# Reshaping a minibinder against a UPAR/Ly6 domain

The binder covers a largely hydrophobic stretch of strands, a neighbouring helix and a few loops, with charged and polar side chains around the rim. This surface belongs to a UPAR/Ly6 domain-containing protein from Percomorphaceae.

Target sequence: MRAALGVLLFFLTLYQGEALRCHVCFSRQSDLCTPTKIQTCPAGQNACAAVRLCFIIVGSSFRGCMNMAVCQGYITAPGVFARCCSTDLCNRSSSFNLRTT

Starting binder, 65 residues with two helices: NSEEEVDLSGLSDEELIKVLVKIIKEQADEMVDSVKKKYGIDEDKESLKKLFVREFRSTLETALA

A model of the two together, with the target as the first chain:
Amino acid sequence: MRAALGVLLFFLTLYQGEALRCHVCFSRQSDLCTPTKIQTCPAGQNACAAVRLCFIIVGSSFRGCMNMAVCQGYITAPGVFARCCSTDLCNRSSSFNLRTT
Amino acid sequence: NSEEEVDLSGLSDEELIKVLVKIIKEQADEMVDSVKKKYGIDEDKESLKKLFVREFRSTLETALA
């Protein structure tokens, strides 16, 4: 039993590299864009991002595939508002206003 | 090509990406410091900065394509 559990745990760690799908969009407004397409993420992009760029001279927003550590870095940046998640199509992240009850 | 105070509504997609990348490059040092401290990452700082900028540009180019 212990050998089988060890093998199972080993394979579970290997599966963390499974391909992810994310919503994709871009807007020249800092309001978060509406998804326009879906991308299967290439290797190394293990997160879906939704990012609002609210700089003094320029605003924009996008959604897409991103490396999770990179996405987490954007959470800390001034003028950048980011959400990061790692489940299938999780960055649809429609605002409260877009989700009807 | 001019990178000065351009009217953002008149920029091409390529020019807009360059402006945003420039802003991100200026912030990359602090973003990398924060991520390294928060998550205990030992990767070289210059390599992480390049990753931040490359990921940003790639994601935008894909979104605009």

Every structure and outcome here is computed rather than measured. Each variant is built on the best design so far, called the parent, and compared with it.

## E5P and T59V

Do E5P and T59V make the binder bind better? Yes, predicted binding goes up, and this variant becomes the parent.

In helix 2, Val59 keeps threonine's packing against the target's Phe62 and Gly64 but gives up a hydrogen bond to its Cys65 backbone. In the N-terminal loop, Pro5 grazes target Ile57, where glutamate had no steady contact, and binder Val6 gains a backbone-to-backbone hydrogen bond with Ile57. Either a stiffer loop or a less polar contact could be responsible.

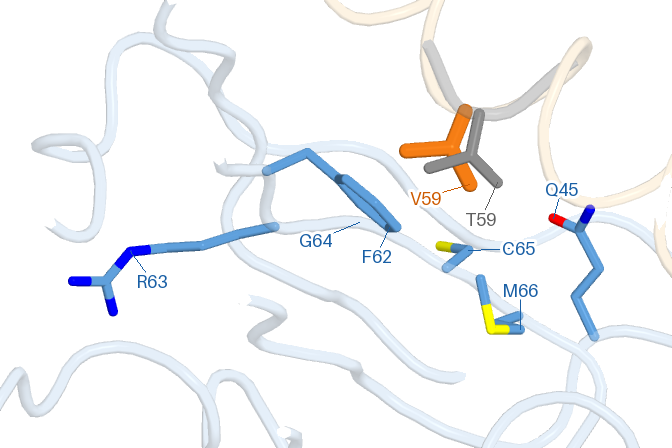
T59V beside target Phe62, Gly64 and Cys65, with the old side chain gray, the new one orange and target residues blue. Throughout, dashed lines are the polar contacts of just the one model drawn; the description keeps to bonds found in a majority of the models.

## S34R

Does the S34R variant represent an improvement? Yes, a predicted improvement, and it is carried forward.

Ser34 in helix 1 rests on target Thr76. Arginine keeps that contact, hydrogen-bonds to the Thr76 backbone and extends to target Pro78, so its reach probably helps.

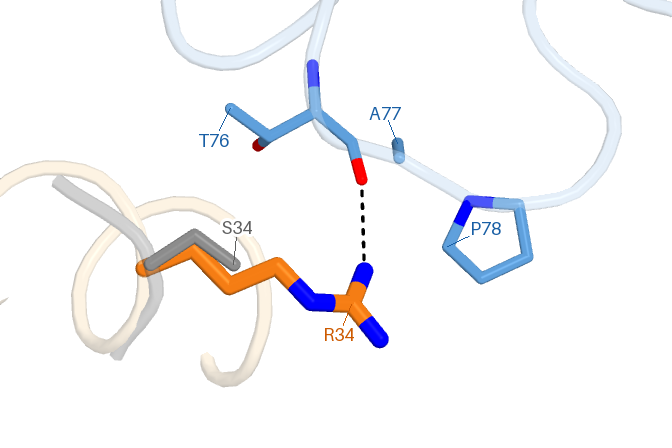
S34R with target Thr76, Ala77 and Pro78.

## I41V and A63L

Is there any binding penalty from I41V and A63L? Yes, a large predicted penalty, so the parent stays.

Val41, between the helices, loses a faint contact with target Ala69. In helix 2, Ala63 lies against the target's Cys25 and Phe26, whereas leucine meets its Val24, Phe26 and Phe62. The bulk may unseat the helix, though neither replacement is tested alone.

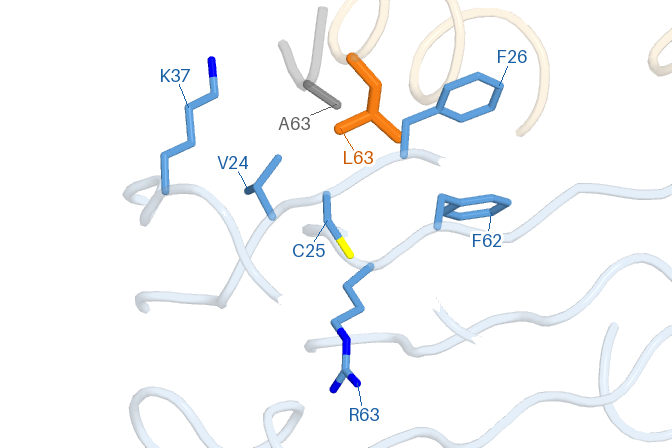
A63L with target Val24, Cys25, Phe26 and Phe62.

## V6M

Is the V6M variant a stronger binder? No, it is predicted to be weaker and is dropped.

The binder's Val6 bonds to the backbone of target Ile57 and leans on target Val58. Methionine loses both interactions and only brushes Ile57. Branched valine may better hold the extended shape that backbone pairing needs.

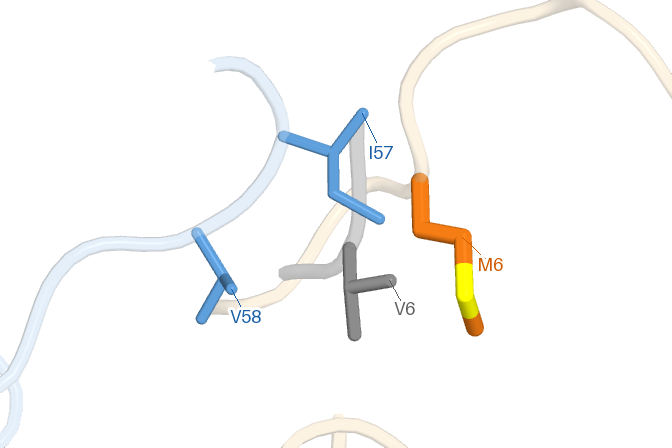
V6M with target Ile57 and Val58.

## D13N

Does D13N make the binder bind better? No, predicted binding stays about the same, and Asp13 remains.

This helix 1 residue trades a salt bridge with target Arg28 for a hydrogen bond, suggesting that a neutral polar partner suffices.

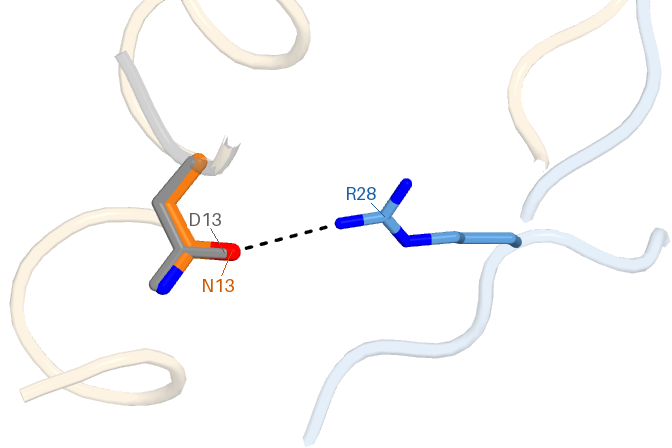
D13N with target Arg28.

## R34K

Does R34K represent an improvement? No, a predicted regression, so arginine stays.

Lysine keeps the charge and the contact with target Pro78, but neither touches nor hydrogen-bonds to target Thr76. With serine also behind, arginine's long side chain and broad tip seem to matter beyond charge.

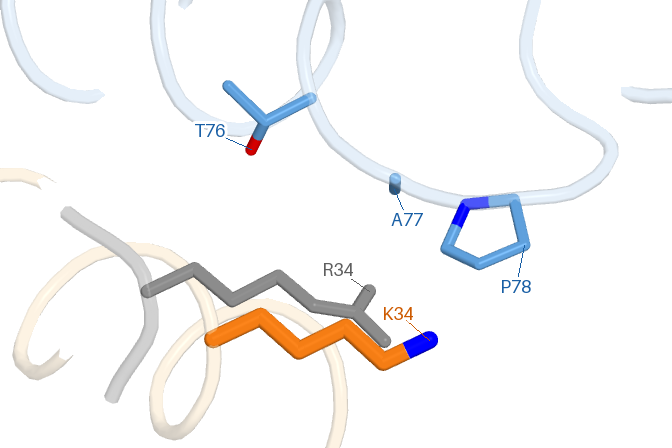
R34K with target Thr76, Ala77 and Pro78.

## Y39K and L60D

Is there a penalty from Y39K and L60D? Yes, a large one in the predictions, and both are discarded.

In the parent, Tyr39 of helix 1 touches and hydrogen-bonds to target Gln72, while Leu60 of helix 2 covers target Phe26. The variant cannot be placed reliably, so its contacts are unknown. Burying aspartate against an aromatic ring is a plausible cost, but lysine may contribute.

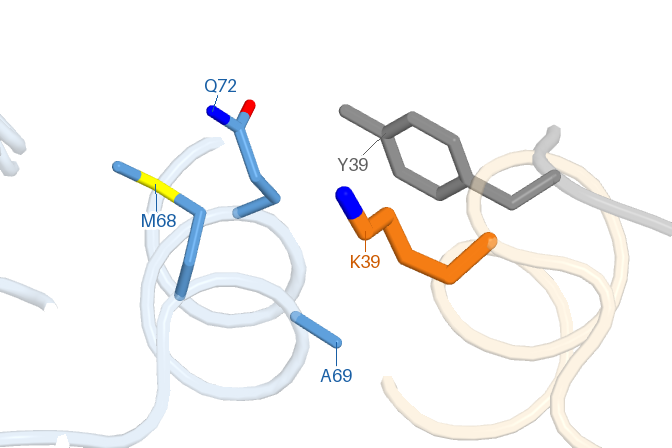
Y39K with target Met68, Ala69 and Gln72.

## L64M

Is the L64M variant a stronger binder? No, it is modelled as weaker, and leucine stays.

At the end of helix 2, Leu64 only grazes the target's Phe26 and Lys37. Methionine settles against Phe26, but the binder's distant Val6 and Leu8 lose backbone hydrogen bonds to target Ile57 and Arg28. A closer fit here may shift the whole binder.

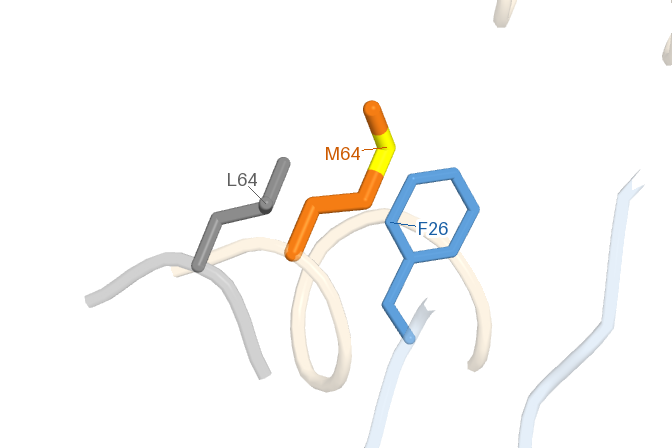
L64M with target Phe26.

## L8F and E55H

Do L8F and E55H make the binder bind better? No, predicted binding is far worse, and neither is kept.

In the N-terminal loop, Phe8 still meets target Val58 but loses leucine's packing and backbone hydrogen bond with target Arg28. In helix 2, His55 touches target Asn67 without glutamate's bond to its backbone. Binder Val6 also loses its hold. Any of these losses could matter.

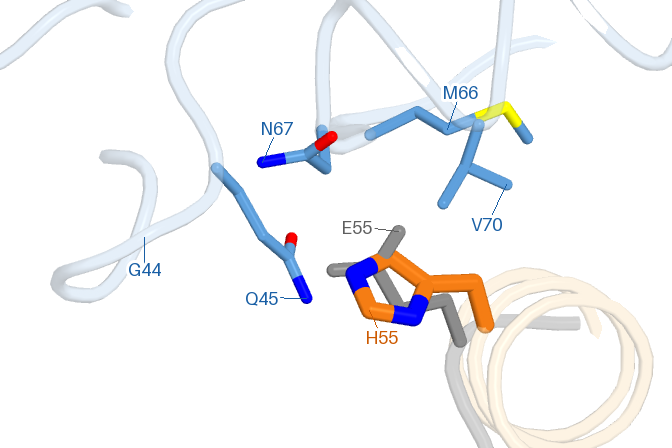
E55H with target Gln45, Met66, Asn67 and Val70.

## S9Y and A65E

Do S9Y and A65E represent an improvement? No, a computed regression, so the parent stands.

The binder's loop residue 9 loses a glancing contact with target Arg28, while its terminal residue 65 keeps a backbone hydrogen bond to target Lys37. These contacts do little to explain the decline.

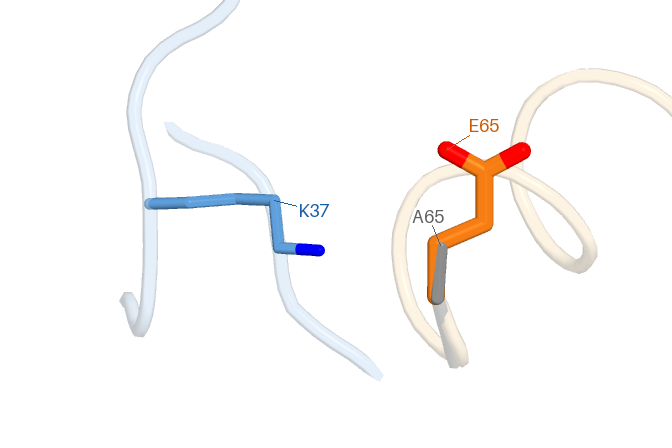
A65E with target Lys37.

## F52M

Any binding penalty from F52M? None; it is a predicted bonus, and this variant is the new parent.

Phe52 in helix 2 lies on the target's Val70 and Gly73; methionine lies on its Val70 and Tyr74. Binder Val35 also gains contact with target Gln72 and Gly73. A flexible side chain may let the helices nest more closely.

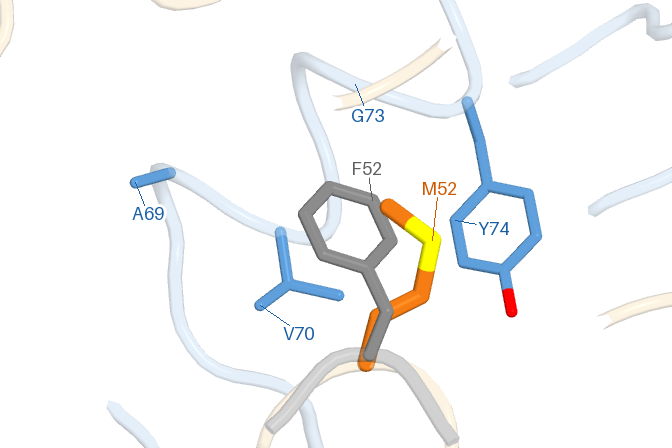
F52M with target Val70, Gly73 and Tyr74.

## L48Y

Is the L48Y variant a stronger binder? No, it is expected to be weaker and is set aside.

Leu48 in helix 2 skims the target's Ala69 and Val70. Tyrosine presses on Ala69 and bonds to its backbone, but binder Val35, Met52 and Val59 lose contact with target Gln72, Tyr74 and Gly64, respectively. The ring may wedge the surfaces apart.

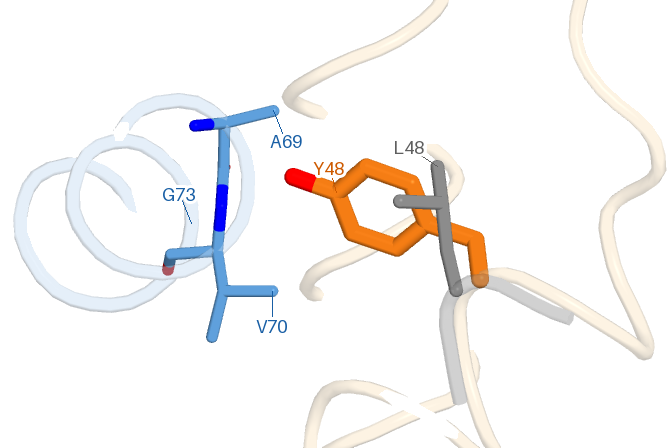
L48Y with target Ala69, Val70 and Gly73.

## E55I and F56I

Do E55I and F56I make the binder bind better? No, predicted binding falls sharply, and the parent stays.

Both sit in helix 2. Isoleucine cannot reproduce Glu55's hydrogen bond to the backbone of target Asn67. Ile56 keeps target Phe62 but exchanges target Leu53 for Tyr74. The lost bond, the lost ring or both may be responsible.

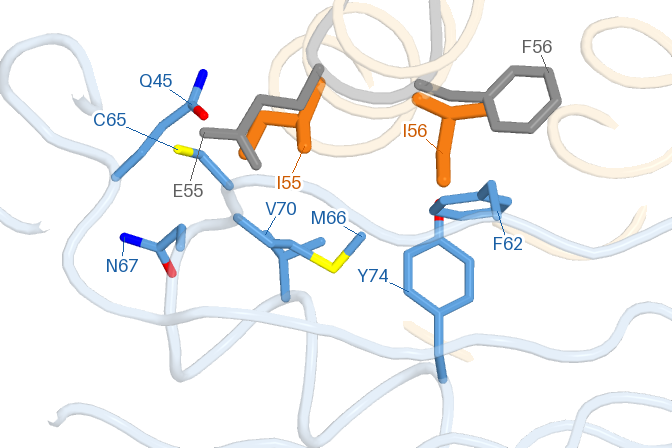
E55I and F56I with target Phe62, Met66, Asn67 and Tyr74.

## Y39L

Does Y39L represent an improvement? No; predicted binding is neither better nor worse, and tyrosine stays.

Both side chains rest against target Gln72, so the aromatic ring appears dispensable.

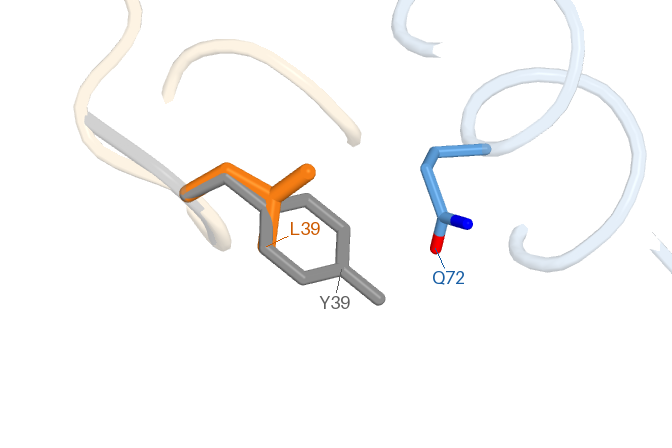
Y39L with target Gln72.

## L11Y

Is there a penalty from L11Y? Yes, a predicted penalty, so leucine remains.

This binder loop residue hydrogen-bonds to target Arg28 through its backbone either way. Binder Glu55 loses packing against target Gln45 while other contacts appear, leaving no clear explanation.

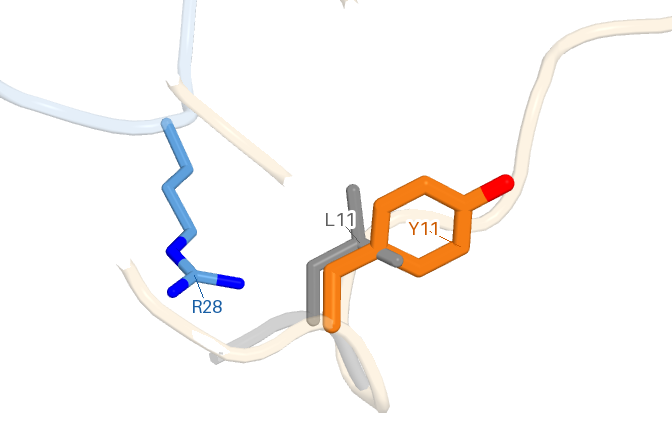
L11Y with target Arg28.

## M31S and L51W

Is the variant with M31S and L51W a stronger binder? No, it is predicted to be far weaker and is dropped.

Met31 in helix 1 covers the target's Tyr74 and Ala77; serine offers only a hydrogen bond to its Gly73 backbone. In helix 2, Trp51 meets target Asn67 and Val70, as leucine does. Lost hydrophobic cover and added bulk are both possible causes.

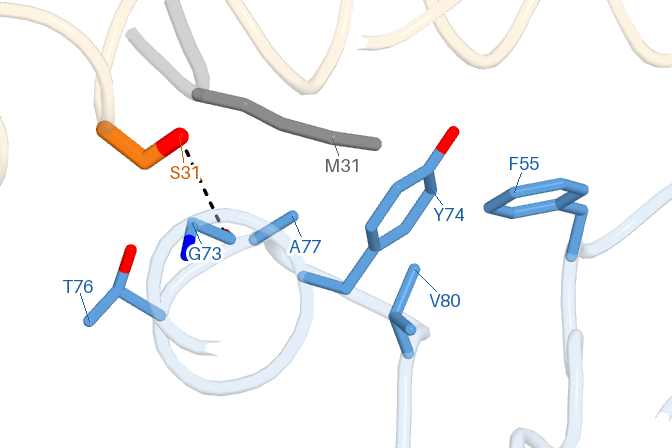
M31S with target Gly73, Tyr74 and Ala77.

## Y39L and L64Q

Do Y39L and L64Q make the binder bind better? No, modelled binding is worse, and neither is kept.

Binder Leu39 keeps target Gln72 and adds Ala69. Binder Gln64, like leucine, only grazes target Phe26 and Lys37, but the N-terminal loop loses contacts. Since Y39L alone is neutral, suspicion falls on L64Q or the combination.

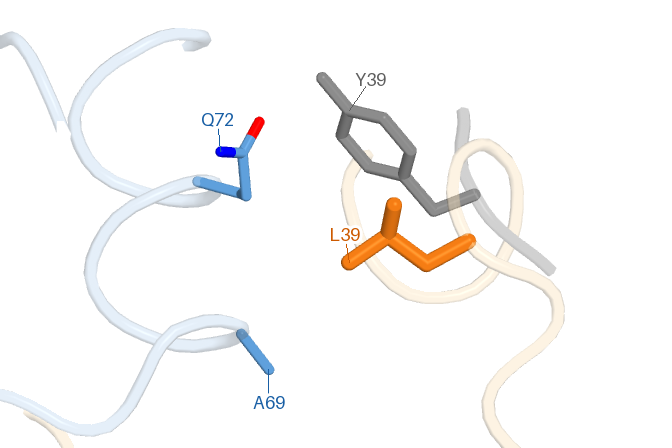
Y39L with target Ala69 and Gln72.

## L16V and T62I

Do L16V and T62I represent an improvement? Yes, a predicted improvement, and both are kept.

Val16 in helix 1 retains leucine's contacts with target Phe26 and Arg28. Ile62 in helix 2 keeps a backbone hydrogen bond to target Lys37 but leaves target Val24. Binder Leu20 and Ile23 gain packing against target Val58 and Ile57, and binder Glu55 bonds to target Gln45. The benefit may be indirect, and neither replacement can claim it alone.

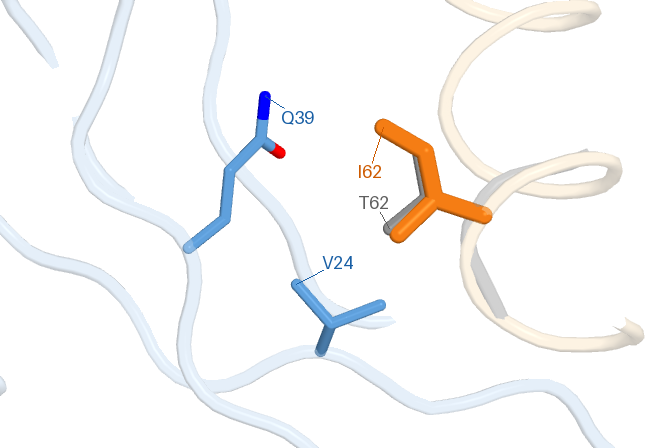
T62I with target Val24 and Gln39.

## What this target wants

The best design carries E5P, L16V, S34R, F52M, T59V and T62I, and is predicted to bind far better than the start.

Final sequence: NSEEPVDLSGLSDEEVIKVLVKIIKEQADEMVDRVKKKYGIDEDKESLKKLMVREFRSVLEIALA

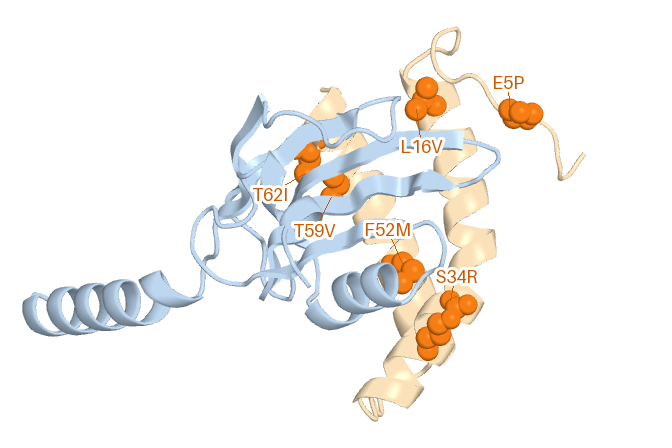
The final complex, with the target pale blue, the binder pale orange and side chains that differ from the start as orange spheres.

The predictions favor a hydrophobic binder face, with Leu20, Ile23, Phe56, Val59 and Leu60 covering the target's Phe26, Leu53, Phe55, Val58 and Phe62. Along the target's helix, they favor flexible methionine at binder position 52, arginine over serine or lysine at 34, and probably a long nonpolar side chain at 31.

At the rim, they favor binder Val6 paired with the backbone of target Ile57, and leucine at binder positions 11, 48 and 64. The binder's hydrogen-bonding Glu55 and small Ala63 also look worth keeping, though that evidence comes from paired replacements. Binder position 13 tolerates asparagine, and 39 tolerates leucine.

The predictions disfavor tyrosine at binder positions 11 and 48, and possibly a charge against target Phe26. Above all, they caution against buying a new local contact at the expense of existing packing or the N-terminal loop's backbone hydrogen bonds.